# Design review: a minibinder for an XRE family transcriptional regulator

Target, an XRE family transcriptional regulator: MDTQTLAKDSLAKRIAGEIVLSDESGKIIQKWRNIFKIPQRRLADEMKIMPSVISDYENGRRKSPGVKIVKRMVQAMISLDEKTGGKVIQEFSVLPTQAVLSDAILDMKEFETPIETKDFAKIIEAPIVVREDLTKKRIYGYTVVDSLKAITDLSSTDMVKLYGLTSERALIFVKSHTGRSSMIALKVTNLRPGLVVLQGSEKIDDLAKRIAELEGIPIAITKIKNIEDLIKTLKKNF

Starting binder: MSEYFRRKLERLRKDLYMKMELLRELQESLEKAKKKDDDSEENKEFIKELEADIKFVKAFMVATKYMIYQVKEEARRQ

Backbone model:
Amino acid sequence: MDTQTLAKDSLAKRIAGEIVLSDESGKIIQKWRNIFKIPQRRLADEMKIMPSVISDYENGRRKSPGVKIVKRMVQAMISLDEKTGGKVIQEFSVLPTQAVLSDAILDMKEFETPIETKDFAKIIEAPIVVREDLTKKRIYGYTVVDSLKAITDLSSTDMVKLYGLTSERALIFVKSHTGRSSMIALKVTNLRPGLVVLQGSEKIDDLAKRIAELEGIPIAITKIKNIEDLIKTLKKNF
Amino acid sequence: MSEYFRRKLERLRKDLYMKMELLRELQESLEKAKKKDDDSEENKEFIKELEADIKFVKAFMVATKYMIYQVKEEARRQ
């Protein structure tokens, strides 16, 4: 999931949560529609419903929109923003430092349903070589990280951004020599991902192996040598 | 001092000690690598990576020390 996709997912969940948790959901729907600067008619058209339905929810004539309606409203608002340049999505993405973040993070994805580490590893041709007993751990996404840029460019506060929405994910370190720097970074930042994948490595540093063993972090080494091919494989399958 | 602050300080001090041990190990590895009569590009790159790792660990140690200071100051105000 790239930086834009992360911002969309975070914004979508923020809007949905506000609607669901509010005693006056119609007011929240109207608030966000106005923030996106979307007329009722245009929102209704995107959802393929009559404008009167939007008006009824906003004014309280229809109570308690169901989960399917909330999902469709949120997806429609975000889709319409994208079509007009993504201004609200971009403003919301200020929380991650987008320019700096995009230099170190090459790809990022959140899964709707979890995947076992052994299945994920198989798809990217990455046999698990440390803590092989943890092949059934479940992960909810992945982050592809440039190893050198992560160490040199990300501050301590930026390192937590590798996790996106959950620490139960695969962290894929490209251009990794032996995994030492990657595992040191995880150890000192107290990050415990569900899986570490090294790209560009032929062997694992003894310290990296020790950290992984002690922290319960499986390490896999992908056989895919070309970073662009690795990302294509990830995008094709996830 | 309240139990809340005492436990928080305990966790931070443990974290600092872990970083100190890691730093010592990296420094020993760096010293060994510099004493080898090995001017290969592989050894030069290994030294560079160790120096970057040491710098990274030191930065996080400074942050932890500052957090310990802040917690002590907050506890003193109670």

The structures and binding effects described here may be plausible, but all are computed predictions, not measurements.

## Helix 2 and the surface around target Ala185

The first swap is F56M, in binder helix 2, where Phe56 rests against target Ile151, Ala185 and Val188. Versus the starting design, the F56M variant is probably the stronger binder. Met56 lies against Ile184 and Ala185, and its flexible, nonpolar chain may fit this surface better than a rigid ring. The variant becomes the template, the best design so far and the basis for further swaps.

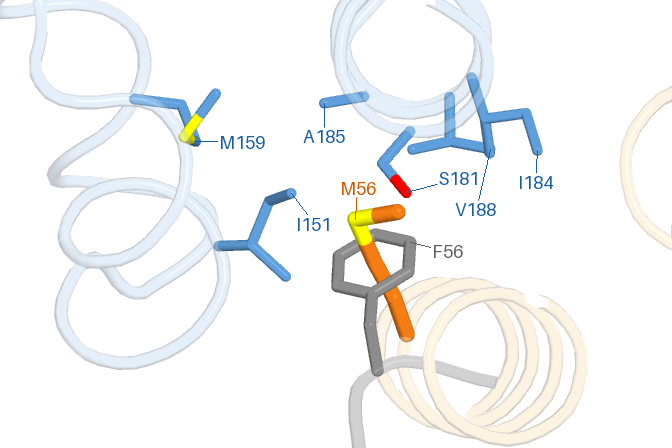
F56M beside target Ile151, Ile184, Ala185 and Val188, with the old side chain gray, the new one orange and target residues blue. Only one of the repeated predictions is pictured each time, with dashes for its possible hydrogen bonds; the discussion ignores those that don't recur across predictions.

D15E/E49M/D53E alters three binder acids. Asp15 hydrogen-bonds to target Asn190, Glu49 to His177 and Asp53 to Ser181, and the latter two also form salt bridges with Arg180. In terms of predicted binding, this is a large step backward from the template. Glu53 keeps its bonds, but Glu15 only grazes Asn190 and Met49 merely leans on Arg180. Binder Met18, Leu22 and Phe46 also lose their contacts. The missing polar bonds may contribute, though no swap is isolated.

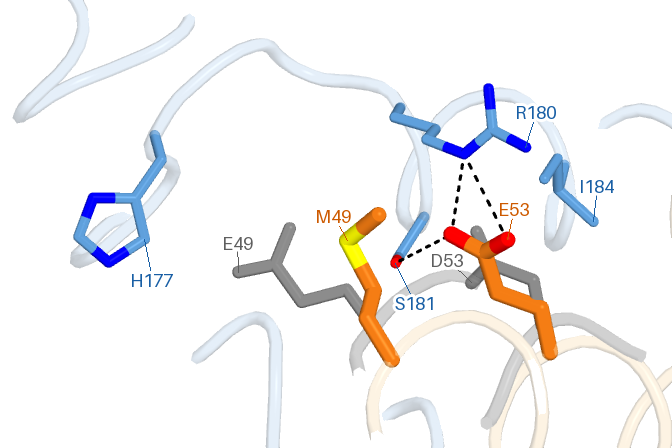
D53E and E49M beside target His177, Arg180, Ser181 and Ile184.

Y4L/E25S/M56A replaces Tyr4, which has no lasting hold on the target, Glu25, which pairs with target Arg210, and Met56, which covers Ile184 and Ala185. Owing to these swaps, the modelled complex weakens sharply. The binder cannot be placed reliably, so its new contacts are unknown. Giving up a charge pair and most of a nonpolar side chain together is a plausible cause.

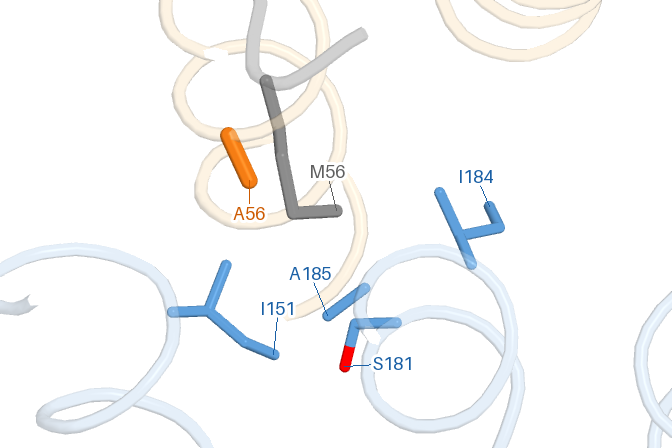
M56A beside target Ile151, Ser181, Ile184 and Ala185.

M56Q alone exchanges the methionine over target Ile184 and Ala185 for a polar residue of similar length. Against the template, the prediction is weaker binding. Gln56 touches Ala185 but no longer Ile184. Length alone seems insufficient, and an amide probably suits this hydrophobic patch poorly.

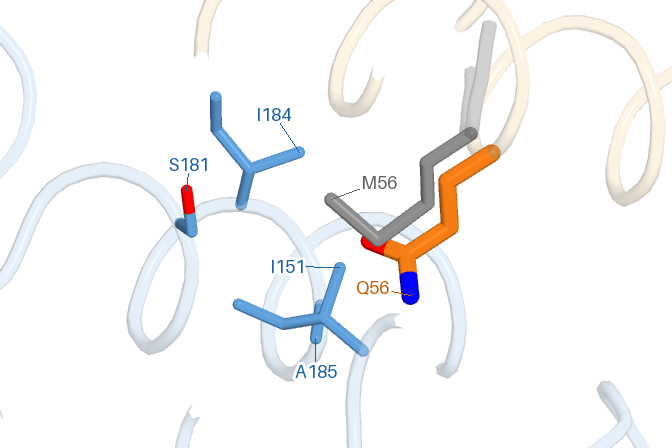
M56Q beside target Ile151, Ser181, Ile184 and Ala185.

## The region around target His177 and Arg180

E45R/E49I changes Glu45, which brushes target His177, and Glu49, which bonds to both His177 and Arg180. This variant, set against the template, is expected to be a much weaker binder. No dependable binding arrangement emerges. Removing two acids and adding a positive charge near Arg180 may be unfavorable, but the swaps cannot be judged separately.

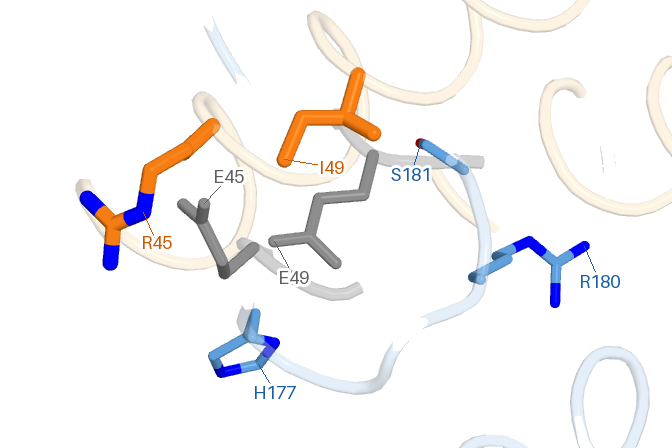
E49I and E45R beside target His177, Arg180 and Ser181.

E25D/L50V/M56F shortens Glu25, the partner of target Arg210, trims Leu50, which skims Arg180, and restores phenylalanine in place of Met56 over Ile184 and Ala185. This combination is flagged as probably far looser than the template. Asp25 keeps the salt bridge and Phe56 regains its original contacts, but Val50 is disengaged and binder Asp15 loses its bond to Asn190. Undoing F56M likely accounts for part of the decline.

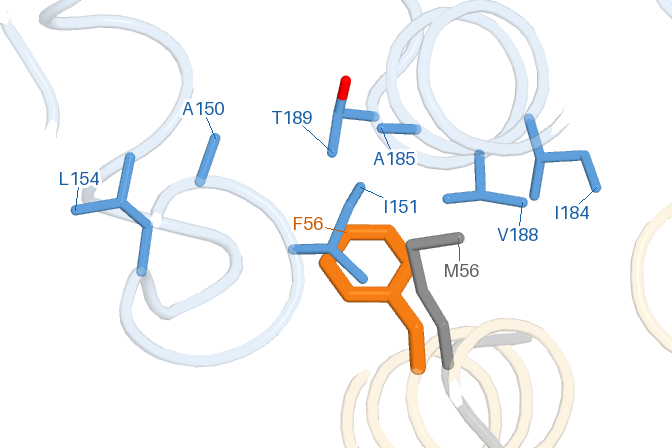
M56F beside target Ile151, Ile184, Ala185 and Val188.

In L26W/E49T/A63H, the outgoing Leu26 sits against target Ile184, Glu49 engages His177 and Arg180, and Ala63 just reaches Ser156. Versus the template, the variant is probably a far weaker binder. Its position on the target is too uncertain to assign contacts. The two larger side chains may crowd the interface, while threonine cannot supply the charge of Glu49.

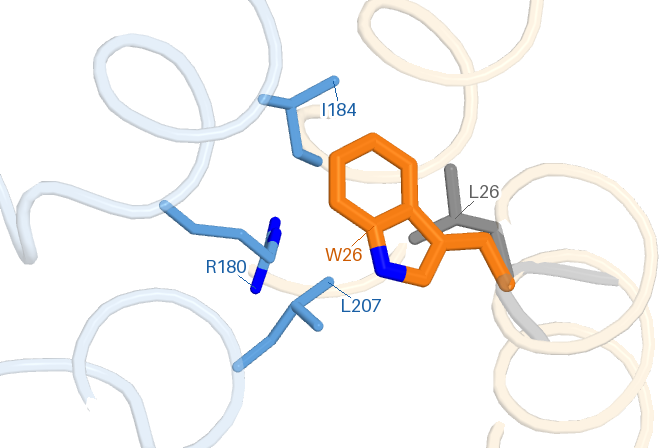
L26W beside target Arg180, Ile184 and Leu207, with the variant overlaid on the earlier design's pose.

S29D/E45R/L50V replaces Ser29 in helix 1, which has no consistent target partner, along with Glu45 and Leu50, which lightly touch target His177 and Arg180, respectively. In terms of predicted binding, this is an improvement, and all three swaps enter the template. Asp29 forms a salt bridge with Arg180, and Val50 grazes the same residue. Arg45 lies against His177 and hydrogen-bonds to it, taking over from binder Glu49, while binder Leu22 slips off Leu207.

The new charge pair is an attractive explanation, though untested alone. E45R and L50V each appeared in a poorer variant earlier, so a combination's result is no verdict on each member.

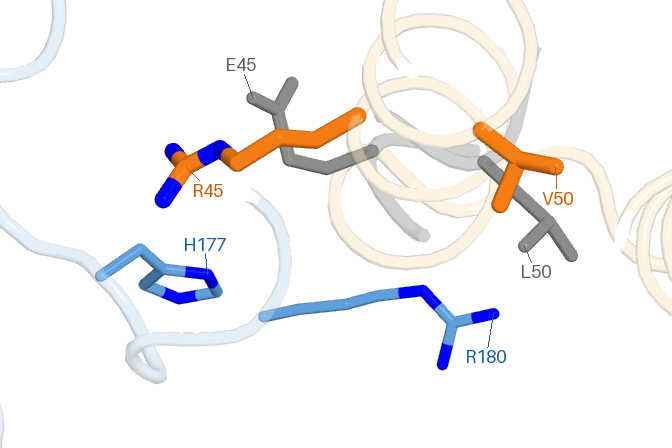
E45R and L50V beside target His177 and Arg180.

M18Q/E49Y/E74L changes Met18, which lies along target Lys187, Glu49, now only brushing His177 and Ser181, and Glu74, which makes no regular contact. Owing to these swaps, the modelled complex weakens greatly. Gln18 hydrogen-bonds to Lys187, Tyr49 skims Ser181 and Leu74 stays unengaged, while binder Asp53 loses its salt bridge to Arg180. The new hydrogen bond may be poor compensation for that bridge and the methionine's nonpolar contact.

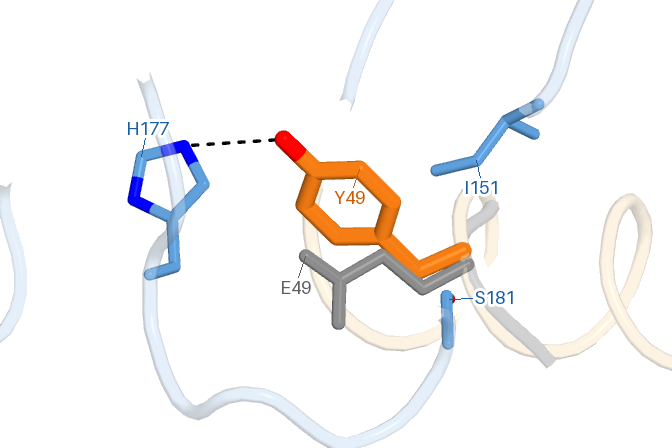
E49Y beside target Ile151, His177 and Ser181.

R11W/L26N/A52I replaces Arg11, hydrogen-bonded to target Gln90, Leu26, resting on Ile184, and Ala52, which has no settled contact. Against the template, the prediction is stronger binding, and all three swaps are carried forward. Trp11 lies against Asn190, Asn26 hydrogen-bonds to Arg180, and Ile52 brushes Leu148, Ile151 and Thr152. Binder Leu22 returns to Leu207, and Val50 settles against Arg180. Another polar partner for that arginine and broader surface coverage may both help, but the credit cannot be divided.

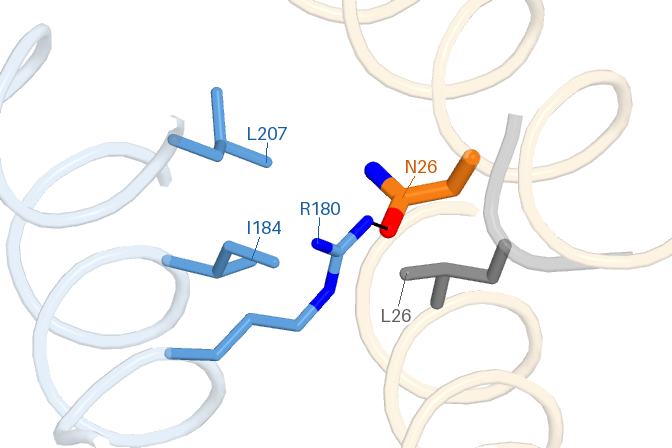
L26N beside target Arg180, Ile184 and Leu207.

## The binder's periphery

Q78T changes the binder's C-terminal residue, which forms no persistent contact with the target. This variant, set against the template, is predicted to be a roughly equivalent binder, and the template keeps Gln78. Thr78 is likewise unengaged, which probably explains the tie. Elsewhere, binder Tyr4 and Lys8 bond to target Gln4, and Met56 loses a contact it had acquired with Ile151, with no clear net effect.

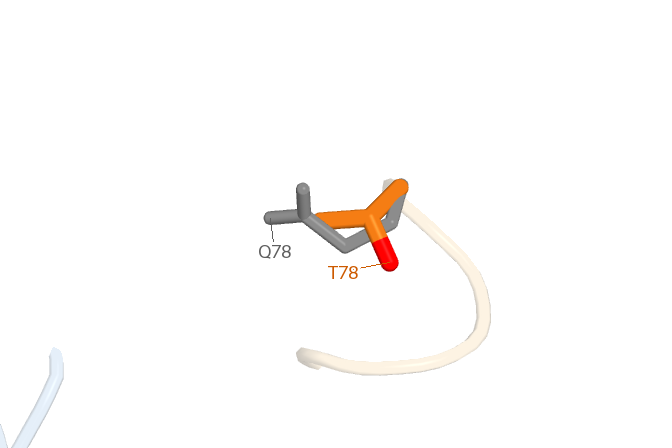
Q78T, with the old binder overlaid on the new pose and no target residue near enough to draw.

E31R/M67Q changes one residue in each helix, neither in sustained contact with the target. The pair is flagged as probably tighter than the template, and both swaps are adopted. Arg31 and Gln67 also stay clear of the target, while binder Glu49 trades a hydrogen bond with Ser181 for one with His177. The contacts do not readily explain the gain, which may be indirect.

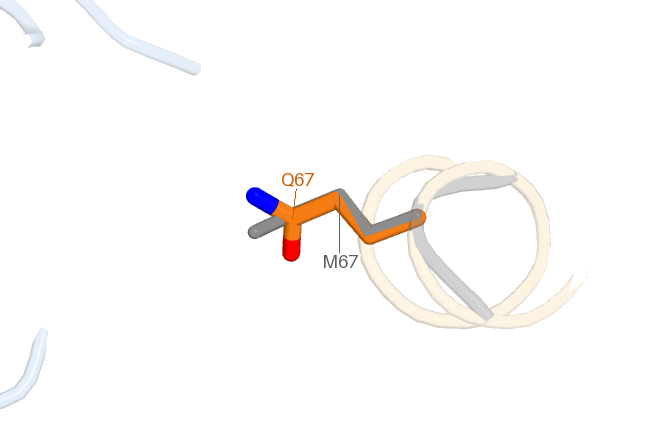
M67Q, with the old binder overlaid on the new pose and no target residue near enough to draw.

## The surface from target Arg180 to Asn190

M18W/N26W/D53N replaces Met18, against target Lys187, Asn26, bonded to Arg180, and Asp53, which bonds to Arg180 and Ser181 and touches Ile184. Versus the template, the variant is probably a much weaker binder. The prediction yields no trustworthy placement. The swaps remove the charge at 53 and the amide at 26, both partners of Arg180, and add two bulky rings that may not fit.

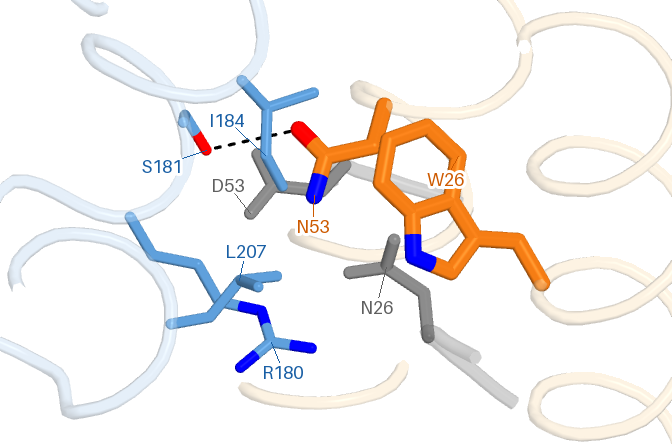
D53N and N26W beside target Arg180, Ser181, Ile184 and Leu207.

D15A/F46M/F60H changes Asp15, bonded to target Asn190, Phe46, set against Arg180, and Phe60, which spans Ser156, Val188 and Thr189. In terms of predicted binding, this is a step backward from the template. Ala15 loses the contact, Met46 only skims Arg180 and Asp205, and His60 keeps Ser156 and Val188 but misses Thr189. Each site gives something up, so the cost may be shared.

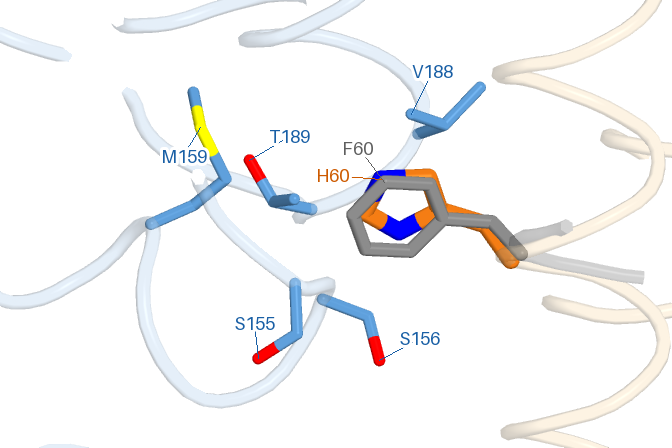
F60H beside target Ser156, Val188 and Thr189.

K19Y swaps a helix 1 lysine that lies against target Val188 and hydrogen-bonds to its backbone. Owing to K19Y, the modelled complex weakens substantially. Tyr19 preserves both interactions, but binder Trp11 loses contact with Asn190. The local contacts do not explain so large a drop, although lysine's charge or flexibility may matter.

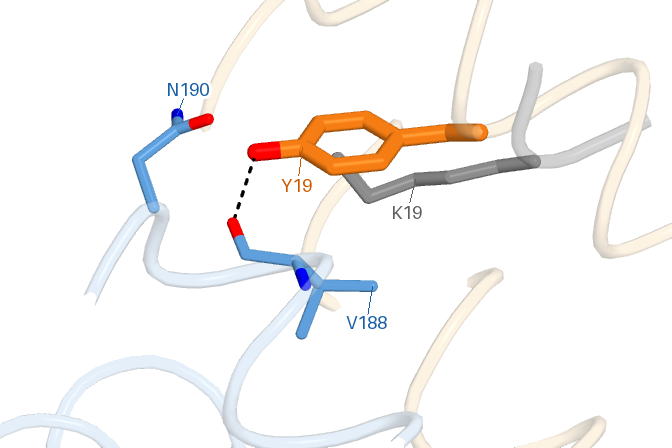
K19Y beside target Val188 and Asn190.

L22F/V50L enlarges Leu22, which meets target Leu207, and Val50, which rests on Arg180. Against the template, the prediction is far weaker binding. Phe22 reaches Ile184, Lys187, Val188, Leu207 and Ile211, and binder Glu42 gains a hydrogen bond to His177, but Leu50 only brushes Arg180. More contacts need not mean a better fit, and the added bulk at either site may disturb how the helices sit.

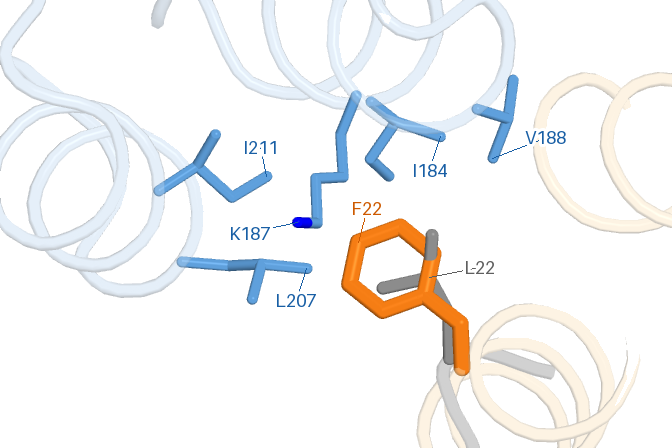
L22F beside target Ile184, Lys187, Val188, Leu207 and Ile211.

D15L puts a nonpolar side chain in place of the aspartate that hydrogen-bonds to target Asn190. This variant, set against the template, is expected to be a weaker binder. Leu15 finds no lasting partner and binder Trp11 also leaves Asn190, although Val57 gains contact with Val188. Together with the glutamate and alanine variants, this suggests that Asn190 favors a short polar partner at position 15.

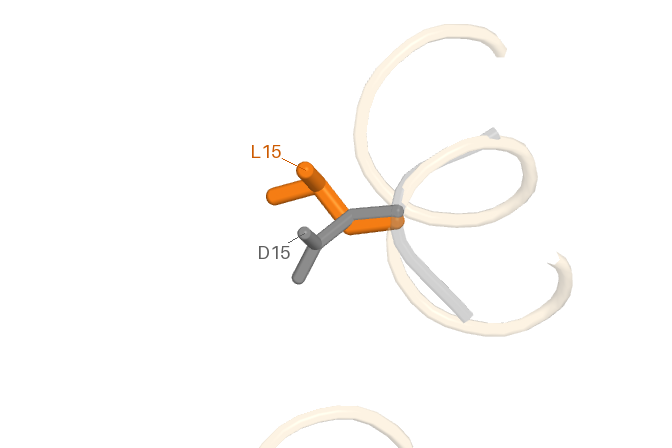
D15L, with the old binder overlaid on the new pose and no target residue near enough to draw.

## What the target favors

The best design carries R11W/L26N/S29D/E31R/E45R/L50V/A52I/F56M/M67Q. It is predicted to bind far more strongly than the starting design, and its modelled interface is a confident one.

Final binder: MSEYFRRKLEWLRKDLYMKMELLRENQEDLRKAKKKDDDSEENKRFIKEVEIDIKMVKAFMVATKYQIYQVKEEARRQ

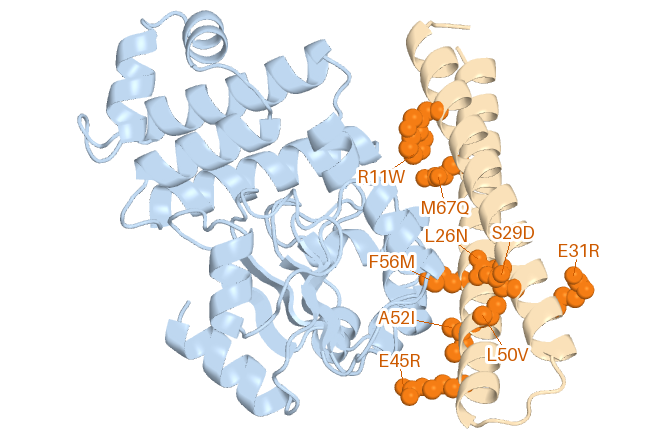
The whole final complex, with the target pale blue, the binder pale orange and side chains that differ from the start as orange spheres.

The predictions favor surrounding target Arg180 with complementary side chains: acids at binder positions 29 and 53, an amide at 26, and nonpolar support from Phe46 and Val50. Nearby, binder Arg45 and Glu49 engage His177, and Asp53 also bonds to Ser181. Much of this evidence comes from combined swaps, so it supports the arrangement more firmly than any one residue.

On the target's hydrophobic surface, the predictions favor a flexible, nonpolar methionine at binder position 56, over Ile151, Ile184 and Ala185. Binder Phe60 covers Val188 and Thr189, Met18 lies along Lys187, and Leu22 meets Leu207. Helix 1 also supplies Lys19 for the Val188 backbone, Glu25 for Arg210, and Trp11 with a short, polar Asp15 for Asn190.

Single swaps argue against glutamine or phenylalanine at binder position 56, tyrosine at 19 and leucine at 15. More tentatively, the predictions favor keeping the acids at 49 and 53 and avoiding large aromatic rings at 18, 22 and 26.